Substitutions in a minibinder for a SET domain-containing protein-lysine N-methyltransferase

Target sequence: MEIKNLSLIYPKVYISKSRFGKGLFAAKNIIKNQVILNFTGKVITFNEVLAKGEQEANALQIDTMEYIDLQEPGVFGNHSCNPNAGIVNSNILIALNDIAQDEEIFYDYSTTMSEKLWTMKCSCGSSICRGVVKDFHYLPTDIKAKYLNQDLRTSNGEMNHEGTKDTKGRGFQRVPA

Starting binder: NSERERRRREMEVLREKKSITKKQMKKMRKEHEENEDDEDGEDRKREDAEYFDRMERLNDMIAGIKAQLKELQ

In silico complex, binder last:
């Protein structure tokens, strides 16, 4: 007997209806700092991203010229300006807080945008909604500092600090208590 | 010296992304022109709006790249 089921590969999540179509939801309680999933998909170039048109937002940057053309279930991870999950090591989604079963999982897309080239209108509904999601560089200072203390960045998008090279999405992970 | 080399590499990437973006805009313009006679009025208006919206986003990207190149000088 062969059962092909995303829940066997991604046991912590399921896909269901969200405010914006489909979303990523906790299939069970997820404890702070646990790995939720790894993002998967074909690695594509900047040219290939531009050729996708409307679907260019489905690409996750992992290096200066490399993107993952996201597959299920990770492609359904939605944005929040007040997220309960974050991305480390370019492609690993972790819980920033305890996440209750059936709670929708969100990450801040600004932590994956380091090119200063992409924007997205936002109506996430959070009290701290920024209205427009822009690159990490443009985040308010207190939010940027919070994310840096949590090591929430995709690698190699920003080349700005010699003293912080090893922490720029290079596998180092700290999560505030 | 290592900061100068980092800046040089960053500028090279930005120039490459600018070139790629300009080529994509040229391709889109050509395809849009080739399809203009194949659509009725309402479908044509929707496709024109989508085309101009995408072109505006790509033009904004070019402007952003130019601004970043100016900052790195």
């Amino acid at each position: 007997m062969e059962i092909k089921n995303l829940s066997l590969i991604y046991p912590k999540v399921y896909i269901s209806k969200s405010r914006f179509g489909k979303g990523l939801f906790a299939a069970k309680n997820i404890i702070k700092n646990q790995v939720i999933l790894n993002f998967t998909g074909k690695v594509i170039t900047f040219n290939e991203v531009l050729a996708k048109g409307e679907q260019e937002a489905n690409a996750l940057q992992i290096d200066t010229m490399e993107y993952i053309d996201l597959q299920e279930p990770g492609v359904f991870g939605n944005h929040s300006c007040n997220p309960n999950a974050g991305i480390v090591n370019s492609n690993i989604l972790i819980a920033l807080n305890d996440i209750a079963q059936d709670e929708e999982i969100f990450y801040d897309y600004s932590t994956t945008m380091s090119e200063k080239l992409w924007t997205m209108k936002c109506s996430c509904g959070s009290s701290i909604c920024r209205g427009v999601v822009k690159d990490f560089h443009y985040l308010p200072t207190d939010i940027k500092a919070k994310y840096l203390n949590q090591d929430l960045r995709t690698s190699n998008g920003e080349m700005n600090h010699e003293g912080t090279k090893d922490t720029k999405g290079r596998g180092f992970q700290r999560v505030p208590a | 010296n290592s900061e100068r080399e980092r800046r040089r590499r960053e500028m090279e990437v930005l120039r490459e992304k600018k070139s790629i973006t300009k080529k994509q805009m040229k391709k889109m313009r050509k395809e849009h022109e080739e399809n203009e006679d194949d659509e009725d009025g309402e479908d044509r208006k929707r496709e024109d709006a989508e085309y101009f919206d995408r072109m505006e986003r790509l033009n904004d990207m070019i402007a952003g790249i130019k601004a970043q190149l100016k900052e790195l000088q």

All structures and effects on binding here are computed predictions, not measurements.

Up, down, or flat: predicted binding after I65V+Q68E?

Result: Down. In the starting binder's second helix, Ile65 rests against target Leu117, while Gln68 touches target Lys116 and hydrogen-bonds to the Glu115 backbone. The variant has no reliable modelled placement. Valine shortens the hydrophobic reach and glutamate lacks the amide donor, so either could be responsible.

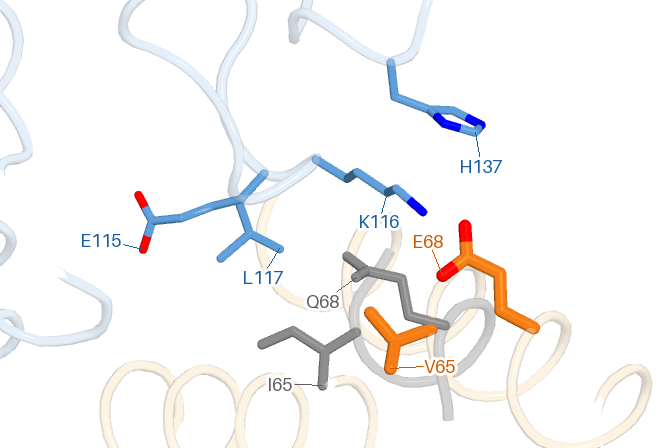
I65V+Q68E on the earlier pose near target Glu115, Lys116 and Leu117, with old side chains gray, new ones orange and target residues blue. Only one of the repeated predictions is pictured each time, with dashes for its possible hydrogen bonds; only those that persist from model to model count as bonds in the text.

Suppose E16L+Q24R were introduced. What would happen to predicted binding?

Result: Probably little change. In the binder's first helix, Leu16 lies against target Met65 as glutamate did. Arg24 trades glutamine's contact with target Leu50 for one with Ala51 and a hydrogen bond to Asn47. The starting design stays.

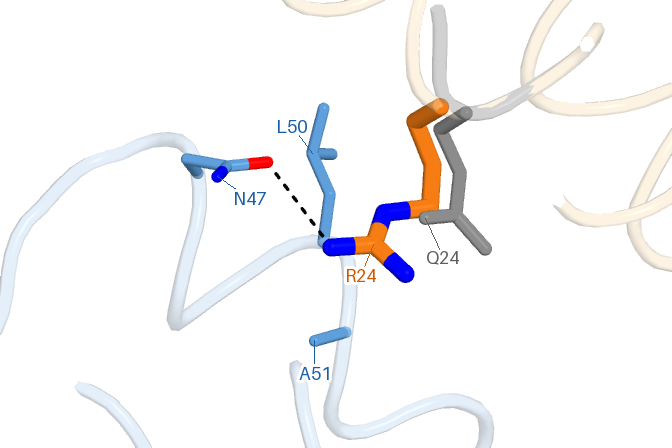
Q24R beside target Asn47, Leu50 and Ala51.

Rate I20T+R54M: predicted to help, hurt, or be neutral?

Result: It hurts badly, leaving the binder's position uncertain. Binder Ile20 had nestled against target Phe46 and Asn47, and threonine is smaller and more polar. Binder Arg54, in the second helix, had touched target Gly53 and hydrogen-bonded to the Leu50 backbone, a bond methionine's side chain cannot donate.

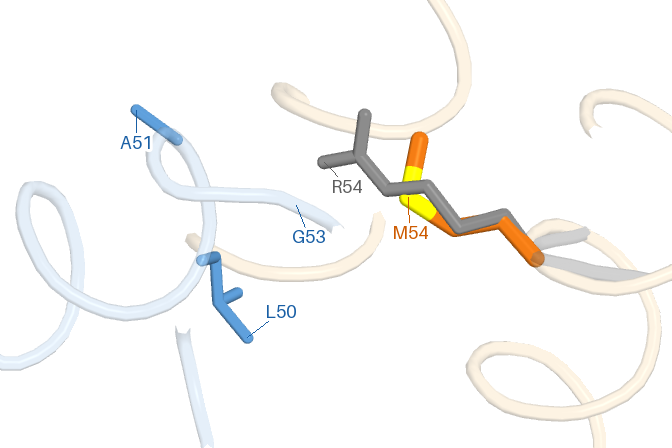
R54M on the earlier pose near target Leu50 and Gly53.

Should I expect K17Y+Q24E to leave binding intact, or change it?

Result: Expect a change for the worse. Binder Tyr17 keeps lysine's contacts with target Phe46 and Met65, reaches Leu117 and hydrogen-bonds to Glu115. Binder Glu24 still meets target Leu50, and binder Gln68 gains a bond to the target's Lys116 backbone. However, lysine's salt bridge to target Glu115 and bond to the Thr64 backbone disappear, which may outweigh these gains.

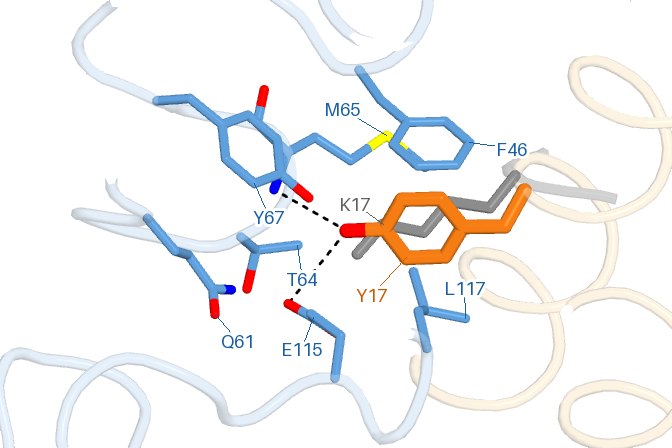
K17Y among target Phe46, Thr64, Met65, Glu115 and Leu117.

Does R57N+Q68N reduce predicted binding?

Result: Yes, sharply, and no dependable complex emerges. In the second helix, neutral asparagine cannot reproduce binder Arg57's salt bridge to target Glu56. Binder Asn68 retains an amide but may be too short to reach the target's Glu115 backbone.

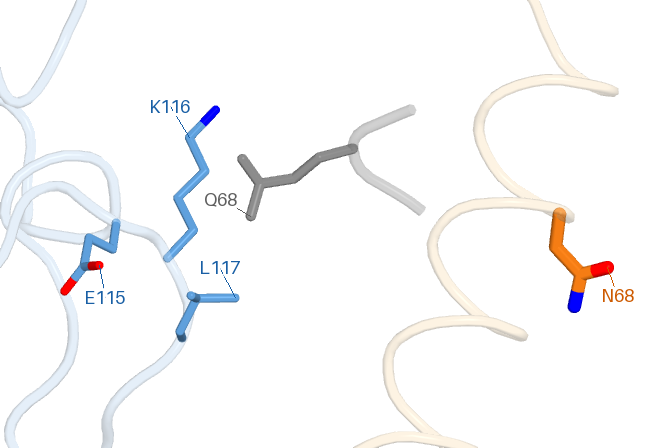
Q68N on the earlier pose near target Glu115 and Lys116.

Up, down, or flat: predicted binding after R9I+R54K?

Result: Far down, with no trustworthy placement. Binder Arg9, in the first helix, had no stable target contact, so suspicion falls on position 54. Lysine keeps the charge but lacks arginine's broad hydrogen-bonding group, which may matter at the target's Leu50 backbone.

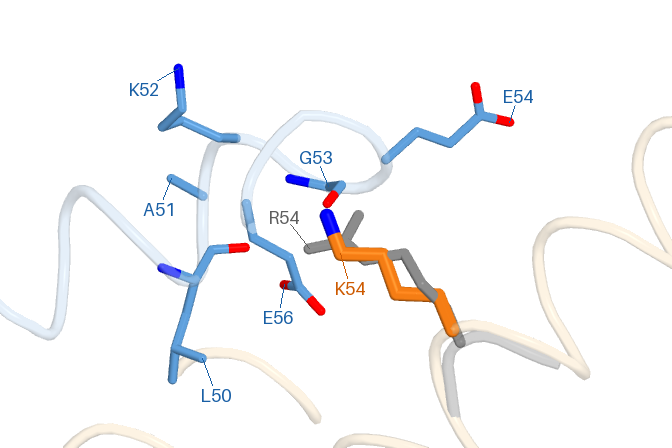
R54K on the earlier pose near target Leu50, Gly53 and Glu56.

Suppose K17F+T21F were introduced. What would happen to predicted binding?

Result: It would probably weaken greatly. The model cannot settle on an arrangement. Binder Phe17 cannot make lysine's polar links to target Thr64 and Glu115, and a ring replacing binder Thr21 may crowd its neighbour, target Leu50.

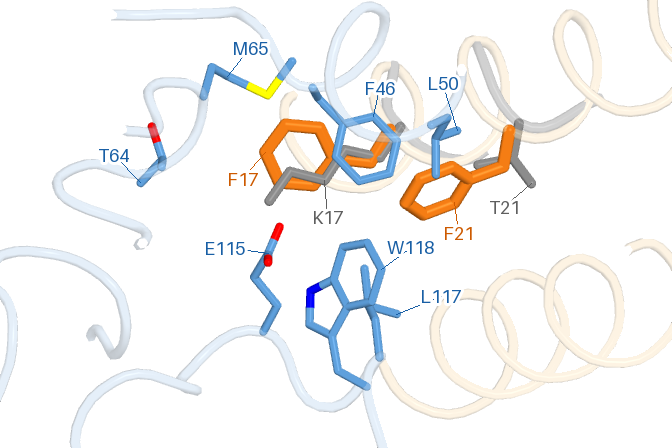
K17F+T21F on the earlier pose near target Phe46, Leu50, Thr64 and Glu115.

Rate E16D+E71M: predicted to help, hurt, or be neutral?

Result: It hurts badly, and the placement becomes unreliable. Binder Glu16 had leaned on target Met65, while binder Glu71, late in the second helix, only grazed target Lys116. Aspartate offers less hydrocarbon than glutamate or leucine, but these modest contacts hardly explain so large a loss.

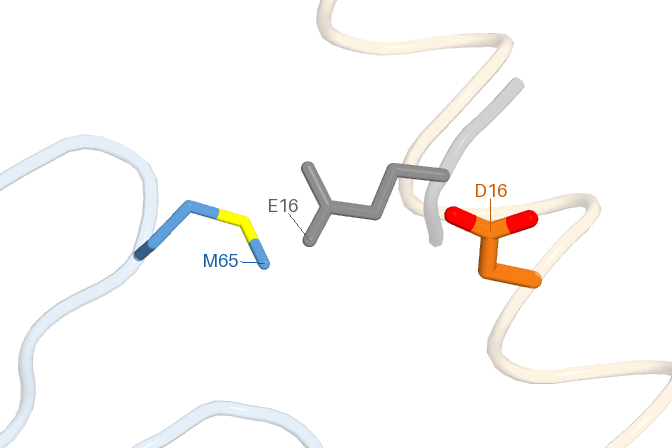
E16D on the earlier pose beside target Met65.

Should I expect R57H+D60S to leave binding intact, or change it?

Result: Expect a change for the better. Binder His57 replaces the salt bridge to target Glu56 with a hydrogen bond and brings its ring against target Trp118. Binder Arg54 gains a bond to the target's Gly53 backbone. Position 60 makes no lasting contact before or after, so histidine is the likelier contributor, though it is not tested alone. This becomes the best design so far.

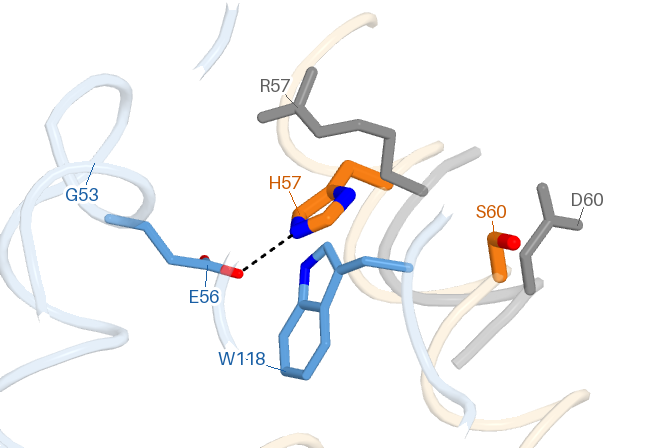
R57H+D60S near target Gly53, Glu56 and Trp118.

Does Q24H+I65L reduce predicted binding?

Result: Yes, severely, with no credible docked structure. Binder Gln24 had touched target Leu50, and binder Ile65 target Leu117. Histidine brings a rigid ring and leucine moves a branch point, so either might disturb the fit.

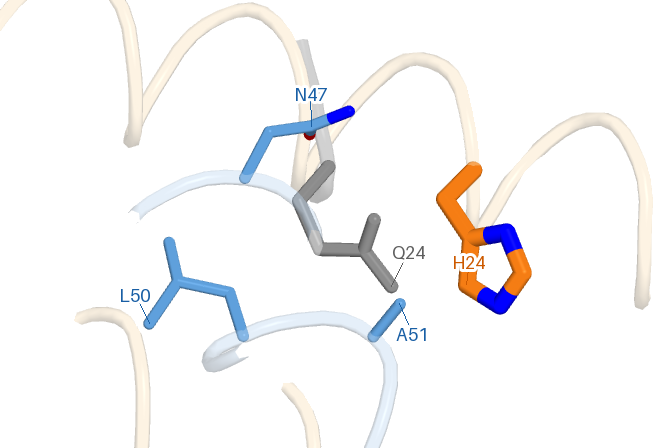
Q24H on the earlier pose near target Asn47, Leu50 and Ala51.

Up, down, or flat: predicted binding after E16T+R54K?

Result: Far down, and the binder's location is again unclear. Binder Arg54 now links the target's Leu50 and Gly53 backbones and forms a salt bridge with Glu56, a network lysine would struggle to span. Binder Thr16 may also cover target Met65 less well.

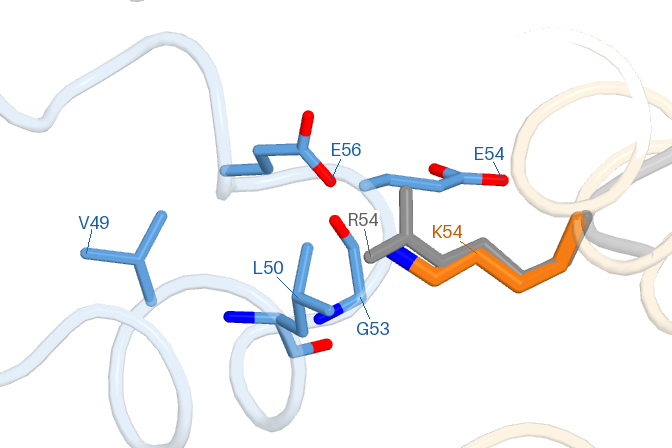
R54K on the earlier pose near target Leu50, Gly53 and Glu56.

Suppose E47D+G64S were introduced. What would happen to predicted binding?

Result: It would likely improve. In the second helix, binder Gly64 only brushed target Leu117, whereas Ser64 hydrogen-bonds to the target's Lys116 backbone. That bond plausibly explains the gain, since binder position 47 has no persistent contact either way. Both substitutions are carried forward.

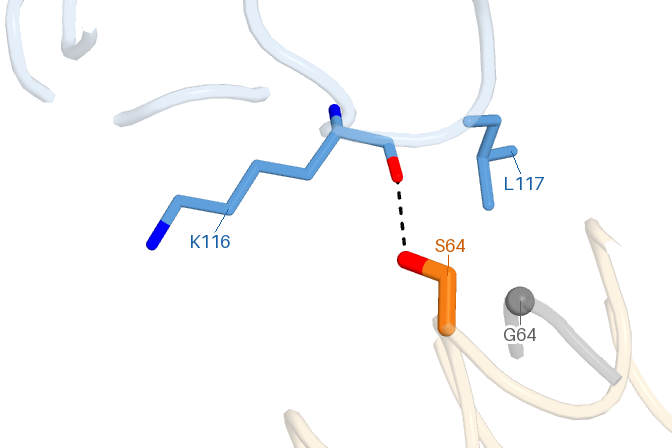
G64S beside target Lys116 and Leu117.

Rate E16D+K17Y: predicted to help, hurt, or be neutral?

Result: It hurts badly, yielding no convincing complex. Each substitution has appeared in a weaker variant already. Together they shorten the binder side chain facing target Met65 and remove the charge paired with target Glu115.

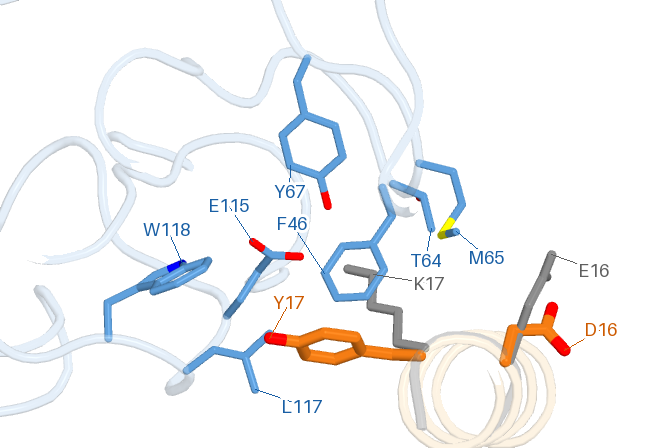
E16D+K17Y on the earlier pose near target Thr64, Met65 and Glu115.

Should I expect Q24K+R54Y to leave binding intact, or change it?

Result: Expect a change for the worse. Binder Lys24 still touches target Leu50, but binder Thr21 no longer does. Binder Tyr54 stays against target Gly53 and Glu56, hydrogen-bonding to Glu56 and the Leu50 backbone. It lacks arginine's salt bridge and bond to the Gly53 backbone, which may account for the decline.

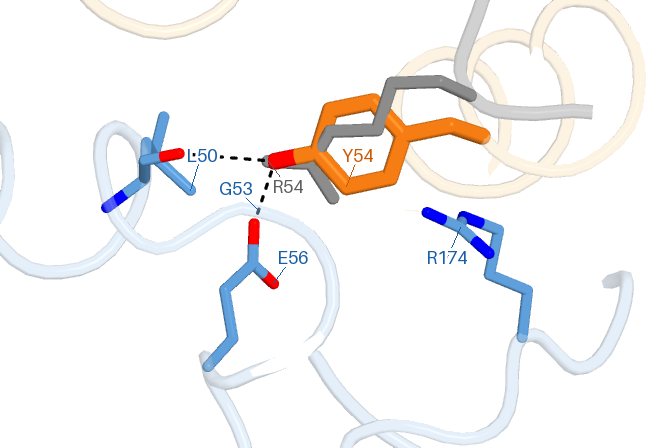
R54Y beside target Leu50, Gly53 and Glu56.

Does Q24H+E50A reduce predicted binding?

Result: No, it increases it, and both substitutions are kept. Binder His24 meets target Leu50 as glutamine did. In the second helix, binder Glu50 had sat close to the like-charged target Glu54, which Ala50 merely skims, so relief of repulsion is a plausible cause. Histidine's acceptance here also points to I65L as the problem in Q24H+I65L, although the surrounding designs differ.

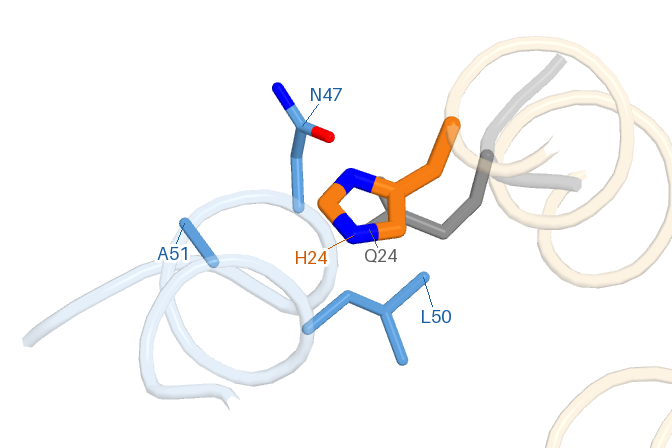
Q24H beside target Asn47, Leu50 and Ala51.

Up, down, or flat: predicted binding after E16V+Q68A?

Result: Far down, without a dependable placement. Binder Ala68 cannot supply glutamine's bond to the target's Glu115 backbone and offers Lys116 little surface. Binder Val16 is shorter than glutamate and less suited to a helix, so it may also sit poorly against target Met65.

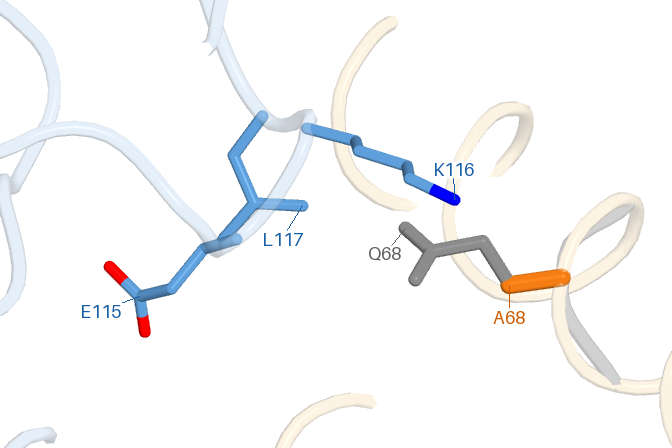
Q68A on the earlier pose near target Glu115 and Lys116.

Suppose R54W+L58I were introduced. What would happen to predicted binding?

Result: It would probably weaken greatly, and the modelled arrangement is unreliable. Bulky, neutral tryptophan is unlikely to reproduce binder Arg54's bonds to target Leu50, Gly53 and Glu56. Binder Leu58, a helical turn away, had only slight contact with target Leu50, though isoleucine could still disturb the helix.

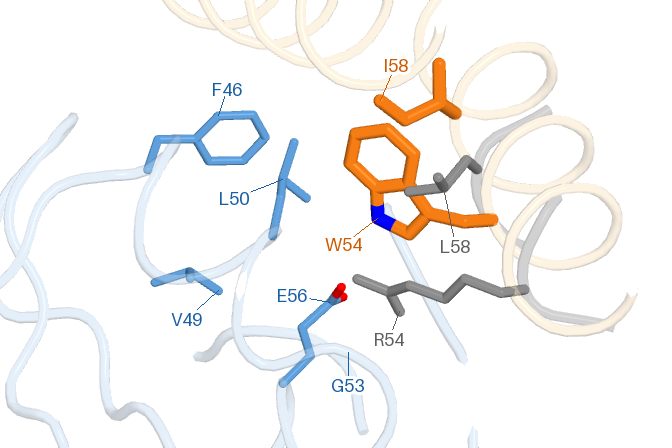
R54W+L58I on the earlier pose near target Leu50, Gly53 and Glu56.

The best design overall carries Q24H+E47D+E50A+R57H+D60S+G64S. It has a confidently modelled interface and is predicted to bind far better than the start.

Final binder: NSERERRRREMEVLREKKSITKKHMKKMRKEHEENEDDEDGEDRKRDDAAYFDRMEHLNSMIASIKAQLKELQ

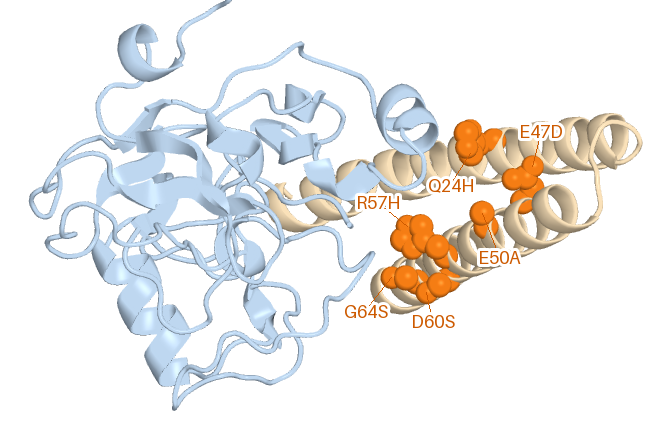
The final complex, with the target pale blue, the binder pale orange and side chains that differ from the start as orange spheres.

The predictions favor a hydrophobic centre ringed by well-placed polar groups, although paired substitutions leave individual contributions uncertain. At the centre, binder Ile20 meets target Phe46, binder Ile65 meets target Leu117, and binder Met61, never varied, touches both along with Leu50. Around them, the favored binder residues are Lys17 for target Thr64 and Glu115, Arg54 for the Leu50 and Gly53 backbones and Glu56, His57 for Glu56 and Trp118, and Ser64 and Gln68 as hydrogen-bond partners for the Lys116 and Glu115 backbones.

Binder position 24 appears more permissive, accepting glutamine, arginine or histidine, while position 16 seems to suit glutamate or leucine against target Met65. The predictions argue against an acidic side chain near target Glu54, shorter residues at binder position 16, and replacing binder Lys17, Arg54, Ile65 or Gln68, even with a close chemical relative.